# Shaping a nanobody against a GCN5 N-acetyltransferase

The surface this nanobody covers is a mix of secondary structure: several short strands, the helices around them, and the loops that join the two. It belongs to a GCN5 N-acetyltransferase from Micromonosporaceae, and the sequence used may be just one domain of that protein.

Target sequence: MIHVRPATAADVPVIVDLLEDIERYYGNNAVLPDRASREQQAIALLFRPSPAAHVLLAVTDGHTAGLASYSLLWPAEGVTASLYLKELYIRDGYRRHGIGTRLLKHICAIAADNGYSRVEWTTDKNNPTADTFYAQLGAATNPDKTLYRVDGNTLTRLAQH

Starting nanobody: QVKLQQSGGGLVQPGGSLRLSCAASESFNMDTIMGWYRQAPGNQRELVATIISTGSANYADSVKGRFTISRDNAKNTVYLQMNNLEPGDTAVYYCNLENLVSLYGFKNYWGQGTQVTVSS

Structure prediction before any mutation:
Amino acid sequence: MIHVRPATAADVPVIVDLLEDIERYYGNNAVLPDRASREQQAIALLFRPSPAAHVLLAVTDGHTAGLASYSLLWPAEGVTASLYLKELYIRDGYRRHGIGTRLLKHICAIAADNGYSRVEWTTDKNNPTADTFYAQLGAATNPDKTLYRVDGNTLTRLAQH
Amino acid sequence: QVKLQQSGGGLVQPGGSLRLSCAASESFNMDTIMGWYRQAPGNQRELVATIISTGSANYADSVKGRFTISRDNAKNTVYLQMNNLEPGDTAVYYCNLENLVSLYGFKNYWGQGTQVTVSS
Repeated sequence: MIHVRPATAADVPVIVDLLEDIERYYGNNAVLPDRASREQQAIALLFRPSPAAHVLLAVTDGHTAGLASYSLLWPAEGVTASLYLKELYIRDGYRRHGIGTRLLKHICAIAADNGYSRVEWTTDKNNPTADTFYAQLGAATNPDKTLYRVDGNTLTRLAQH
Repeated sequence: QVKLQQSGGGLVQPGGSLRLSCAASESFNMDTIMGWYRQAPGNQRELVATIISTGSANYADSVKGRFTISRDNAKNTVYLQMNNLEPGDTAVYYCNLENLVSLYGFKNYWGQGTQVTVSS
């Protein structure tokens, strides 16, 4: 039986495990802070009074099989919010149970129940499988927007007064 | 590990029909997109048709109205019914299964390929 539930602070070790799996899946080679520091960052960001994001876990047979992470973006249509789905990941060995779609449907139910006007996420432009899959689910693209990023030394420089 | 076993194909006259089959070693699920691709000599592999768990299907323009993708969940099998075949349909046809891994990625599996030849 697959069960989707919000994460709690007790889940931080498995959340960090999943984030490591995600980094390996994307092939990232960045040096990470030590495990204890990463767990403390997760607690500080996810389980404070105004959390940076909300994490859902998919659990099957007592094992955590996947996660979704989302945040609210304001404003959206009608002065509502947009639910931004930042990450969705299914653990190796659990990819035969439809867990990703179960997580996505749960996210959409949260948005509908709270009157949010939409759920949004991104994928890579050079990903025709994702384009086809999401289009067949009924998702639409917004080709009129460019995503900008400031990071590293540029962020430090621009943050100076 | 998903394995895909294709069957069907062969030689057919223009205007004829063929049905391709592809059996998966694991059950289809809501995270699965299955499809058929084809590759003629000297060409890139191109999408022919896809189907997801709801039965929603999508087709390349070149085959709309002539080809039908379908599935049998009890047999974990996807089919491509090809009607009114033309010489331009001559290609190796590949079954494809992809499972959702993340917002950005799918795990990809290919069948072994089967030749379809439409001879004059």

Every structure and effect described here comes from a prediction model, and real binding may differ. Residues are numbered sequentially along each chain, not by an antibody scheme.

At the start, the nanobody's CDR1 loop sits against target residues Arg96 to Arg102, and CDR2 rests on the helix carrying target Thr132 and Gln136. CDR3 runs along the strands between target Leu85 and Ile90. Each mutant is built from, and compared with, the best design so far, called the parent.

## 1. Positions 52 and 106

Changing isoleucine 52 to valine and phenylalanine 106 to tyrosine is predicted to hurt binding.

In CDR2, the shorter valine still reaches target Gln136 but loses Leu137. In CDR3, Phe106 lies against target Thr129, Ala130 and Phe133, while the tyrosine keeps only Thr129 of that patch. Its hydroxyl may be awkward in such a nonpolar spot. Both replacements shed packing, so either could be responsible.

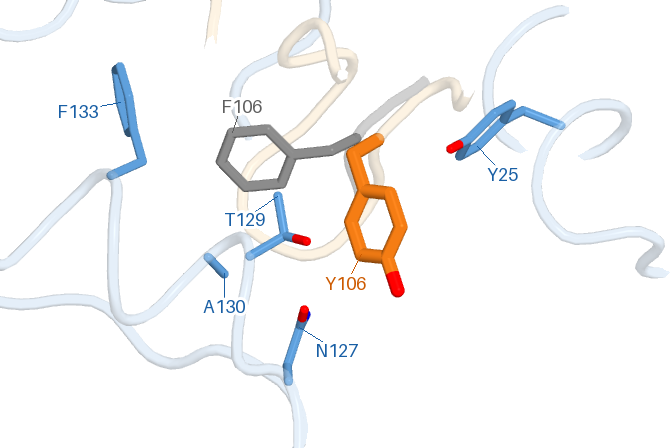
Phenylalanine 106 to tyrosine, with the old side chain in gray, the new one in orange, and target Tyr25, Thr129, Ala130 and Phe133 in blue. Each close-up shows one of several predicted models, with close polar atoms joined by dashes; the text goes by what most predictions agree on, which may be fewer bonds.

## 2. Positions 29 and 106

Against the parent, asparagine 29 to leucine with phenylalanine 106 to asparagine is predicted to leave a far poorer binder.

The model cannot place this mutant reliably, so only the old contacts offer clues. Binder Asn29 hydrogen-bonds to the backbone of target Gly98, which a leucine side chain cannot do. Asparagine at 106, meanwhile, has no ring to cover target Phe133 and its neighbors.

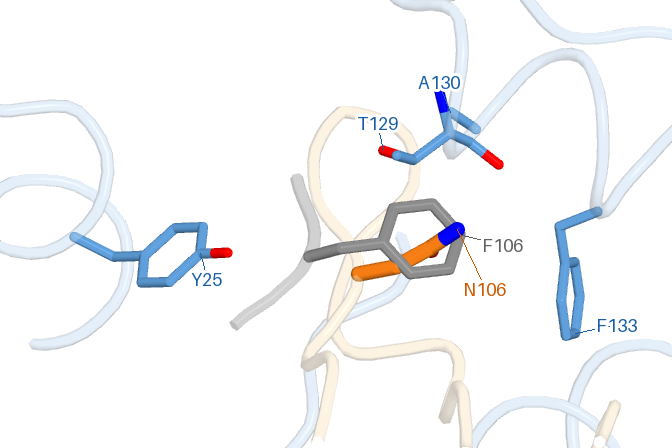
Phenylalanine 106 to asparagine, shown with target Tyr25, Thr129, Ala130 and Phe133.

## 3. Positions 102 and 105

There is reason to expect that serine 102 to threonine and glycine 105 to phenylalanine together make binding stronger.

Binder Gly105 only grazes target Tyr25, whereas the new ring settles against target Tyr25 and Tyr26. Binder Thr102 gives up the serine's hydrogen bond to target Tyr26, and CDR3 loses backbone bonds to target Leu88 and Tyr25. The added aromatic packing plausibly outweighs those losses, though neither replacement is tested alone. This mutant becomes the parent.

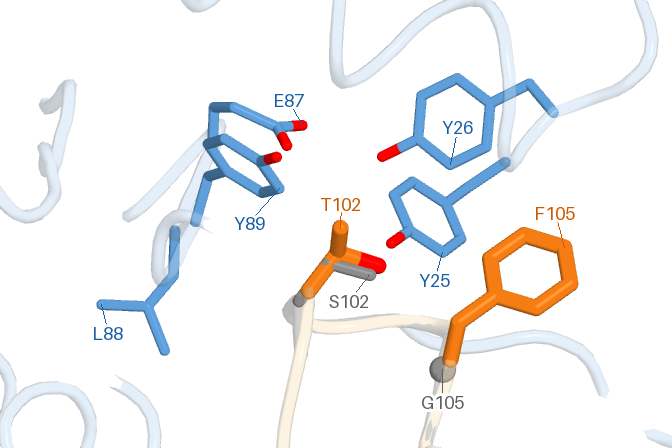
Serine 102 to threonine and glycine 105 to phenylalanine, shown with target Tyr25, Tyr26, Glu87, Leu88 and Tyr89.

## 4. Positions 99 and 104

With asparagine 99 to arginine and tyrosine 104 to arginine, the mutant is predicted to bind about as well as the parent.

Binder Arg99 reaches target Arg95, which the asparagine hardly meets. Binder Arg104 trades the tyrosine's hydrogen bond to target Thr122 for a salt bridge with Asp124, keeping the backbone bond to Asn127. The exchange appears to be roughly even, and the parent stays.

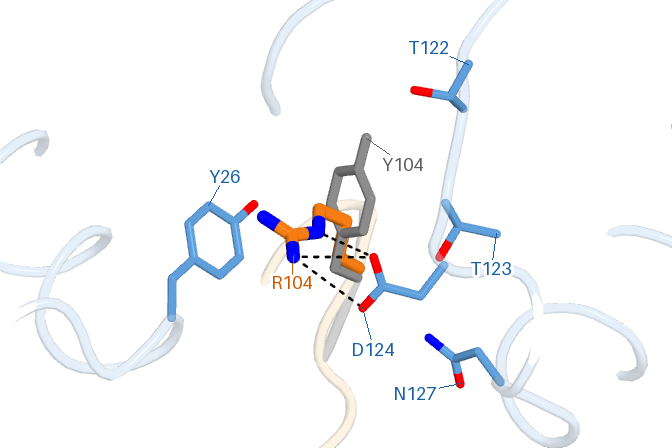
Tyrosine 104 to arginine, shown with target Tyr26, Thr122, Thr123, Asp124 and Asn127.

## 5. Positions 32, 33, 99 and 104

This mutant combines threonine 32 to asparagine, isoleucine 33 to leucine, asparagine 99 to arginine and tyrosine 104 to arginine, and is predicted to help binding.

The arginines behave much as before. Since they make little difference as a pair, the gain probably involves the CDR1 replacements, but the local contacts don't explain it. Binder Leu33 covers target Thr132 and Phe133 just as isoleucine does, and position 32 stays at the fringe. Elsewhere, binder Asn29 picks up target His97 and binder Asn58 picks up Gln136. All four replacements carry forward.

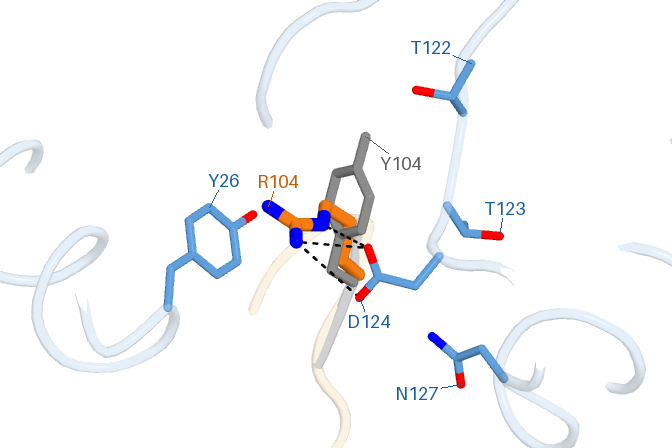
Tyrosine 104 to arginine in this mutant, beside target Tyr26, Thr122, Thr123, Asp124 and Asn127.

## 6. Positions 50, 57, 99 and 106

Threonine 50 to aspartate, alanine 57 to proline, arginine 99 to proline and phenylalanine 106 to tryptophan are predicted to leave a much poorer binder than the parent.

Binder Asp50 loses the threonine's hydrogen bond to target Gln136, and neither proline keeps a steady contact. The bulky Trp106 leaves the target's Phe133 patch for Tyr25 and Tyr26. CDR1 also loses contacts, suggesting that the whole nanobody shifts.

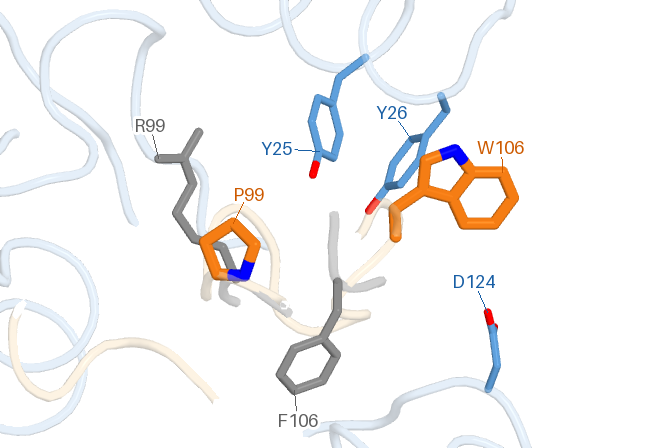
Phenylalanine 106 to tryptophan and arginine 99 to proline near target Tyr25, Tyr26 and Asp124, with the old binder laid onto the new pose.

## 7. Positions 33 and 51

Leucine 33 to arginine, together with isoleucine 51 to asparagine, can be expected to weaken binding.

Binder Arg33 still lies against target Thr132 and Phe133, but it brings a charge to a spot that accepts leucine and isoleucine. Position 51 has little contact to lose. It usually faces the nanobody's core, so a polar residue may unsettle CDR2, which would fit binder Asn58 slipping off target Gln136.

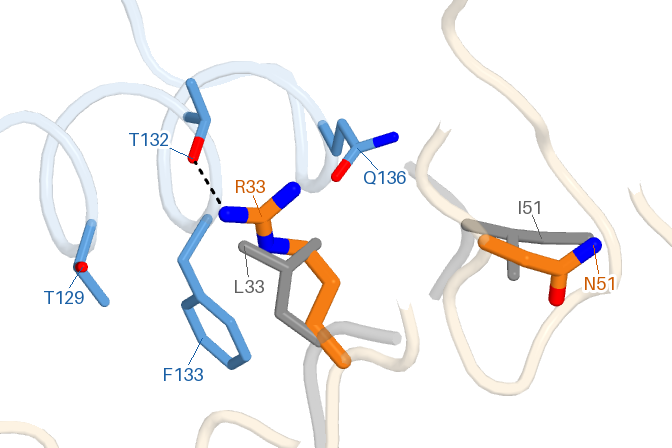
Leucine 33 to arginine and isoleucine 51 to asparagine, shown with target Thr129, Thr132, Phe133 and Gln136.

## 8. Positions 26 and 29

Versus the parent, the mutant with glutamate 26 to tyrosine and asparagine 29 to arginine is predicted to be much the weaker binder.

The tyrosine cannot keep the glutamate's salt bridge to target Arg96. Binder Asn29 nestles against target Arg96, His97 and Gly98 and bonds to the loop's backbone, while Arg29 finds no lasting contact. A long, positive side chain is probably a poor match for this arginine-rich loop.

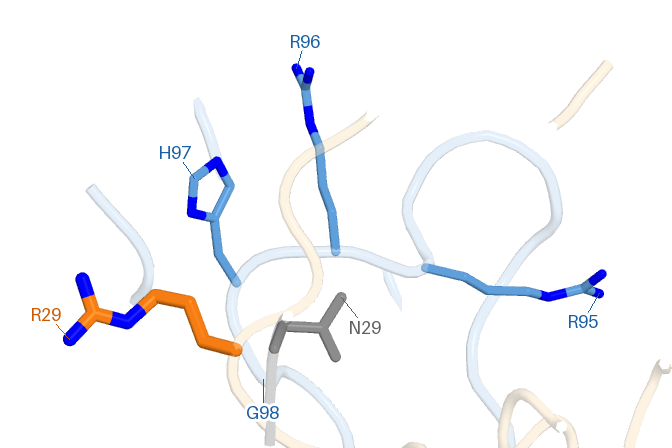
Asparagine 29 to arginine, shown with target Arg95, Arg96, His97 and Gly98.

## 9. Positions 58, 99, 102 and 104

Asparagine 58 to glycine, arginine 99 to leucine, threonine 102 to proline and arginine 104 to lysine are together predicted to hurt binding badly.

No trustworthy arrangement of the complex emerges. In the parent, binder Thr102 hydrogen-bonds to target Tyr26, and proline would remove that hydroxyl while constraining the middle of CDR3. It is a reasonable suspect, but the other replacements also alter contacts, with target Gln136, Arg95 and Asp124.

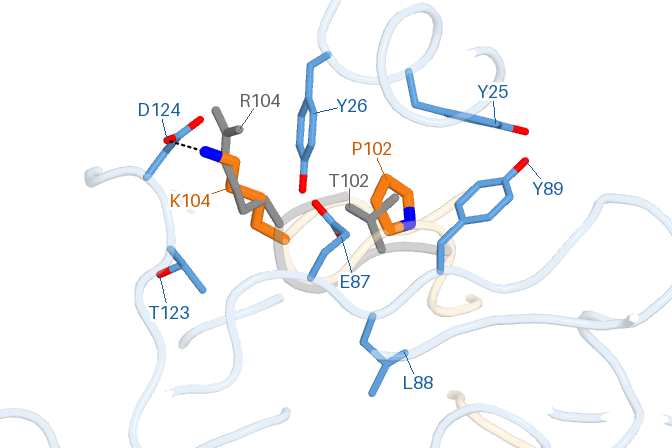
Arginine 104 to lysine and threonine 102 to proline, shown with target Tyr25, Tyr26, Glu87, Tyr89 and Asp124.

## 10. Positions 57 and 98

Against the parent, alanine 57 to threonine with glutamate 98 to alanine is predicted to give a better binder.

Position 57 only brushes target Gln136 either way. Binder Ala98 gives up the glutamate's hydrogen bond to target Thr129, while binder Phe106 gains contact with Tyr134. Perhaps removing a partly buried charge lets CDR3 sit more snugly, though the threonine may contribute too. Both replacements join the parent.

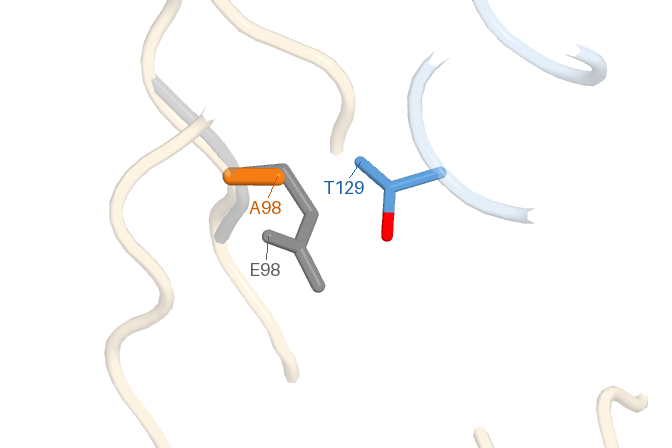
Glutamate 98 to alanine, shown with target Thr129.

## 11. Positions 31 and 56

There is reason to expect that aspartate 31 to glutamate and serine 56 to aspartate make binding far weaker.

Binder Asp31 caps the start of a target helix, accepting hydrogen bonds from the backbone of Ile99, Gly100 and Thr101. Glutamate keeps these but loses the bond to the Thr101 side chain. Its extra length may push CDR1 outward, since binder Asn29 loses much of its hold. In CDR2, Asp56 retains only a backbone-mediated bond to target Gln136.

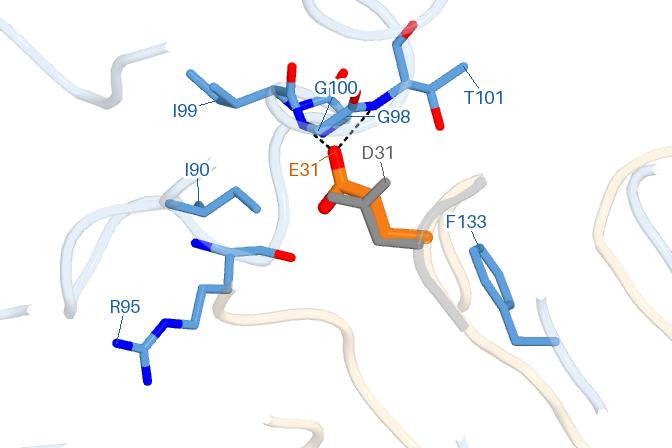
Aspartate 31 to glutamate, shown with target Gly98, Ile99, Gly100 and Thr101.

## 12. Positions 31, 32, 103 and 104

With aspartate 31 to leucine, asparagine 32 to leucine, leucine 103 to histidine and arginine 104 to phenylalanine, the mutant is predicted to be far weaker than the parent.

Binder Leu31 finds some nonpolar contact but cannot cap the helix, and Leu32 has no steady partner. Binder His103 gains hydrogen bonds to target Glu87 and Thr122, yet abandons the leucine's packing against Leu85, Leu88 and Trp121. Binder Phe104 drops the salt bridge to target Asp124. The lost cap and hydrophobic packing seem the likeliest costs.

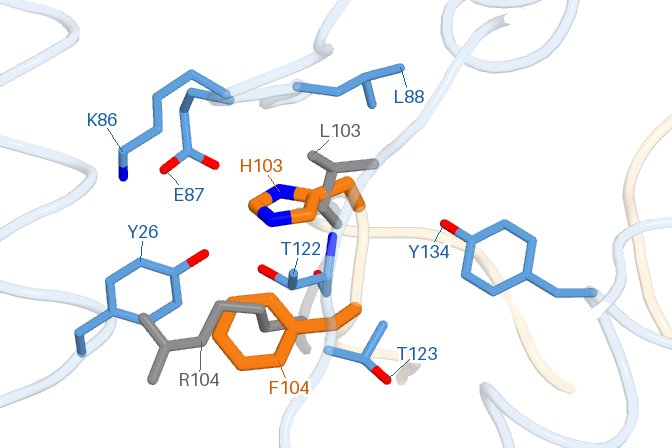
Leucine 103 to histidine and arginine 104 to phenylalanine, shown with target Tyr26, Glu87, Leu88, Thr122 and Thr123.

## 13. Positions 52 and 104

Isoleucine 52 to leucine with arginine 104 to glycine is predicted to neither help nor hurt binding.

Binder Leu52 covers the same target residues as isoleucine: Phe133, Gln136 and Leu137. Binder Gly104 loses the salt bridge and side-chain packing, but its backbone still bonds to target Asn127 and now also to Tyr26. The arginine side chain therefore looks dispensable. The parent is retained.

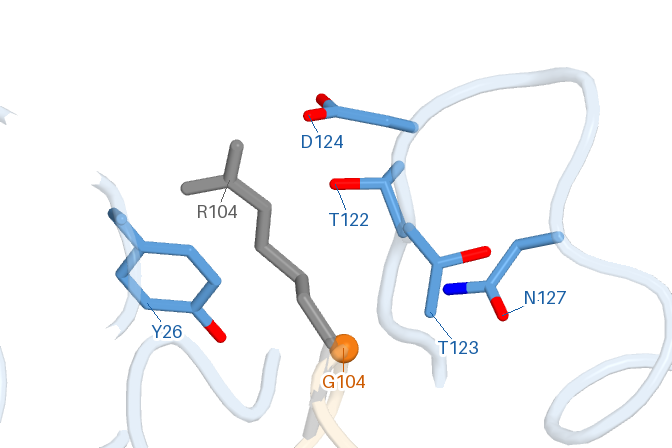
Arginine 104 to glycine, shown with target Tyr26, Thr123, Asp124 and Asn127.

## 14. Positions 26 and 52

Against the parent, glutamate 26 to aspartate and isoleucine 52 to threonine are predicted to leave a poorer binder.

Binder Asp26 makes a salt bridge with target Arg96, so it gives no obvious cause. Binder Thr52 loses target Phe133 and Leu137, and nearby binder Ser56 loosens on Gln136. As with valine, a smaller side chain at 52 seems unable to span this stretch of helix.

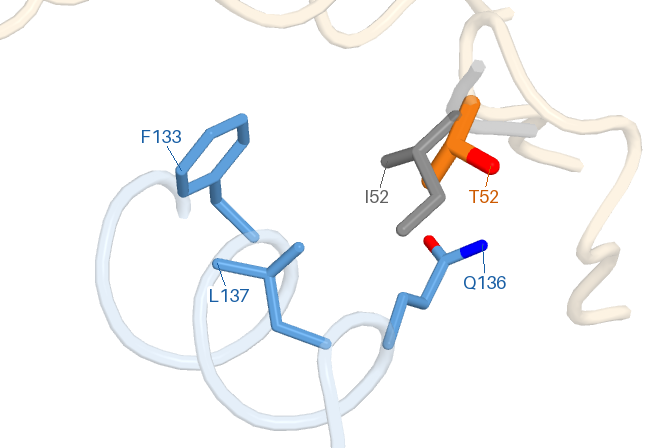
Isoleucine 52 to threonine, shown with target Phe133, Gln136 and Leu137.

## 15. Positions 26, 56, 58 and 101

Glutamate 26 to tyrosine, serine 56 to tyrosine, asparagine 58 to leucine and valine 101 to isoleucine can be expected to make binding weaker.

Binder Ile101 and Leu58 reproduce the old contacts, and binder Tyr26 adds a bond to the backbone of target Arg95. However, binder Tyr56 loses the serine's bond to the Gln136 backbone. Binder Asn29 also loses its bond to target Arg96, and binder Ile52 leaves Phe133. The larger residues may be nudging their neighbors out of place.

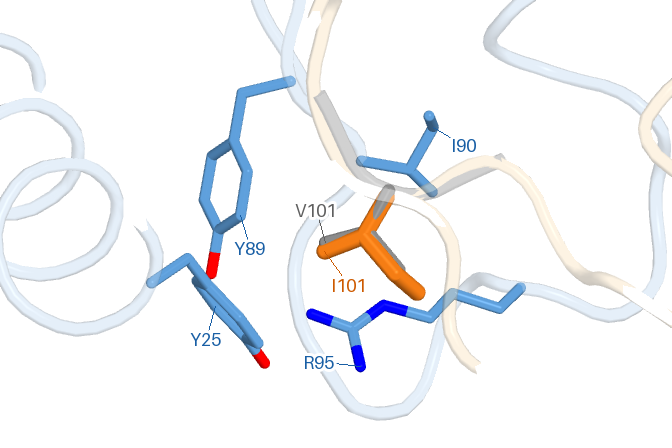
Valine 101 to isoleucine, shown with target Tyr25, Tyr89, Ile90 and Arg95.

## 16. Positions 32 and 104

The mutant carrying asparagine 32 to glutamine and arginine 104 to serine is predicted to be about as good a binder as the parent.

Position 32 remains at the edge of target Phe133. Binder Ser104 swaps the salt bridge for a hydrogen bond to the backbone of target Asp124, and the bond to Asn127 persists once more. The parent stays.

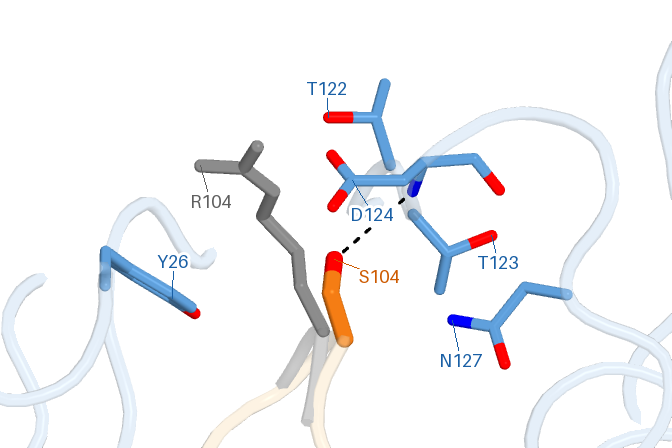
Arginine 104 to serine, shown with target Tyr26, Thr123, Asp124 and Asn127.

## The best design and what the target wants

Mutant 10 is the best overall, predicted to bind far better than the starting nanobody, with a confidently modelled interface. It carries Asn32, Leu33, Thr57, Ala98, Arg99, Thr102, Arg104 and Phe105.

Final nanobody: QVKLQQSGGGLVQPGGSLRLSCAASESFNMDNLMGWYRQAPGNQRELVATIISTGSTNYADSVKGRFTISRDNAKNTVYLQMNNLEPGDTAVYYCNLARLVTLRFFKNYWGQGTQVTVSS

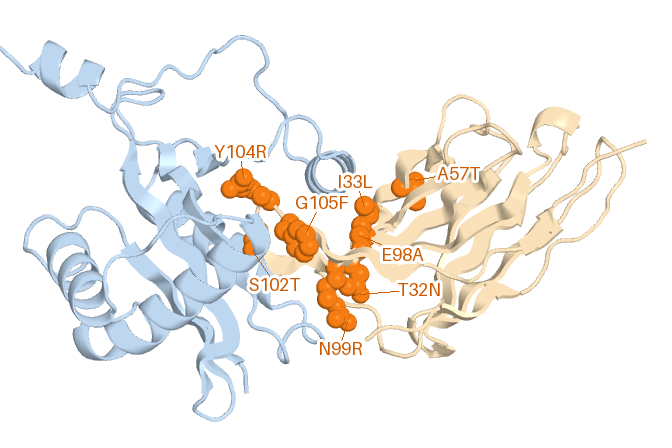
The whole final complex, with the target in pale blue, the binder in pale orange, and side chains that differ from the start as orange spheres.

Because every mutant combines replacements, lessons about single positions are inferences. In CDR1, the predictions favor short polar side chains that meet the target's backbone: Asn29 against the Arg96 loop and Asp31 capping the adjoining helix.

Along the target helix bearing Phe133, they favor well-fitted hydrophobic residues: leucine or isoleucine at binder positions 33 and 52, and phenylalanine at 106. Binder Thr50 and Ser56 supply hydrogen bonds to target Gln136.

In CDR3, the favored design keeps Val101 and Leu103 against the target's strands, places Phe105 on target Tyr25, and has a small alanine at 98. Position 104 is permissive, with tyrosine, arginine, glycine and serine all appearing workable while the backbone bonds to target Asn127.

The predictions argue against lengthening or removing the polar side chains at binder positions 29 and 31, shrinking 52, putting polar or charged groups at 33, 103 or 106, enlarging 106, and introducing prolines into CDR3.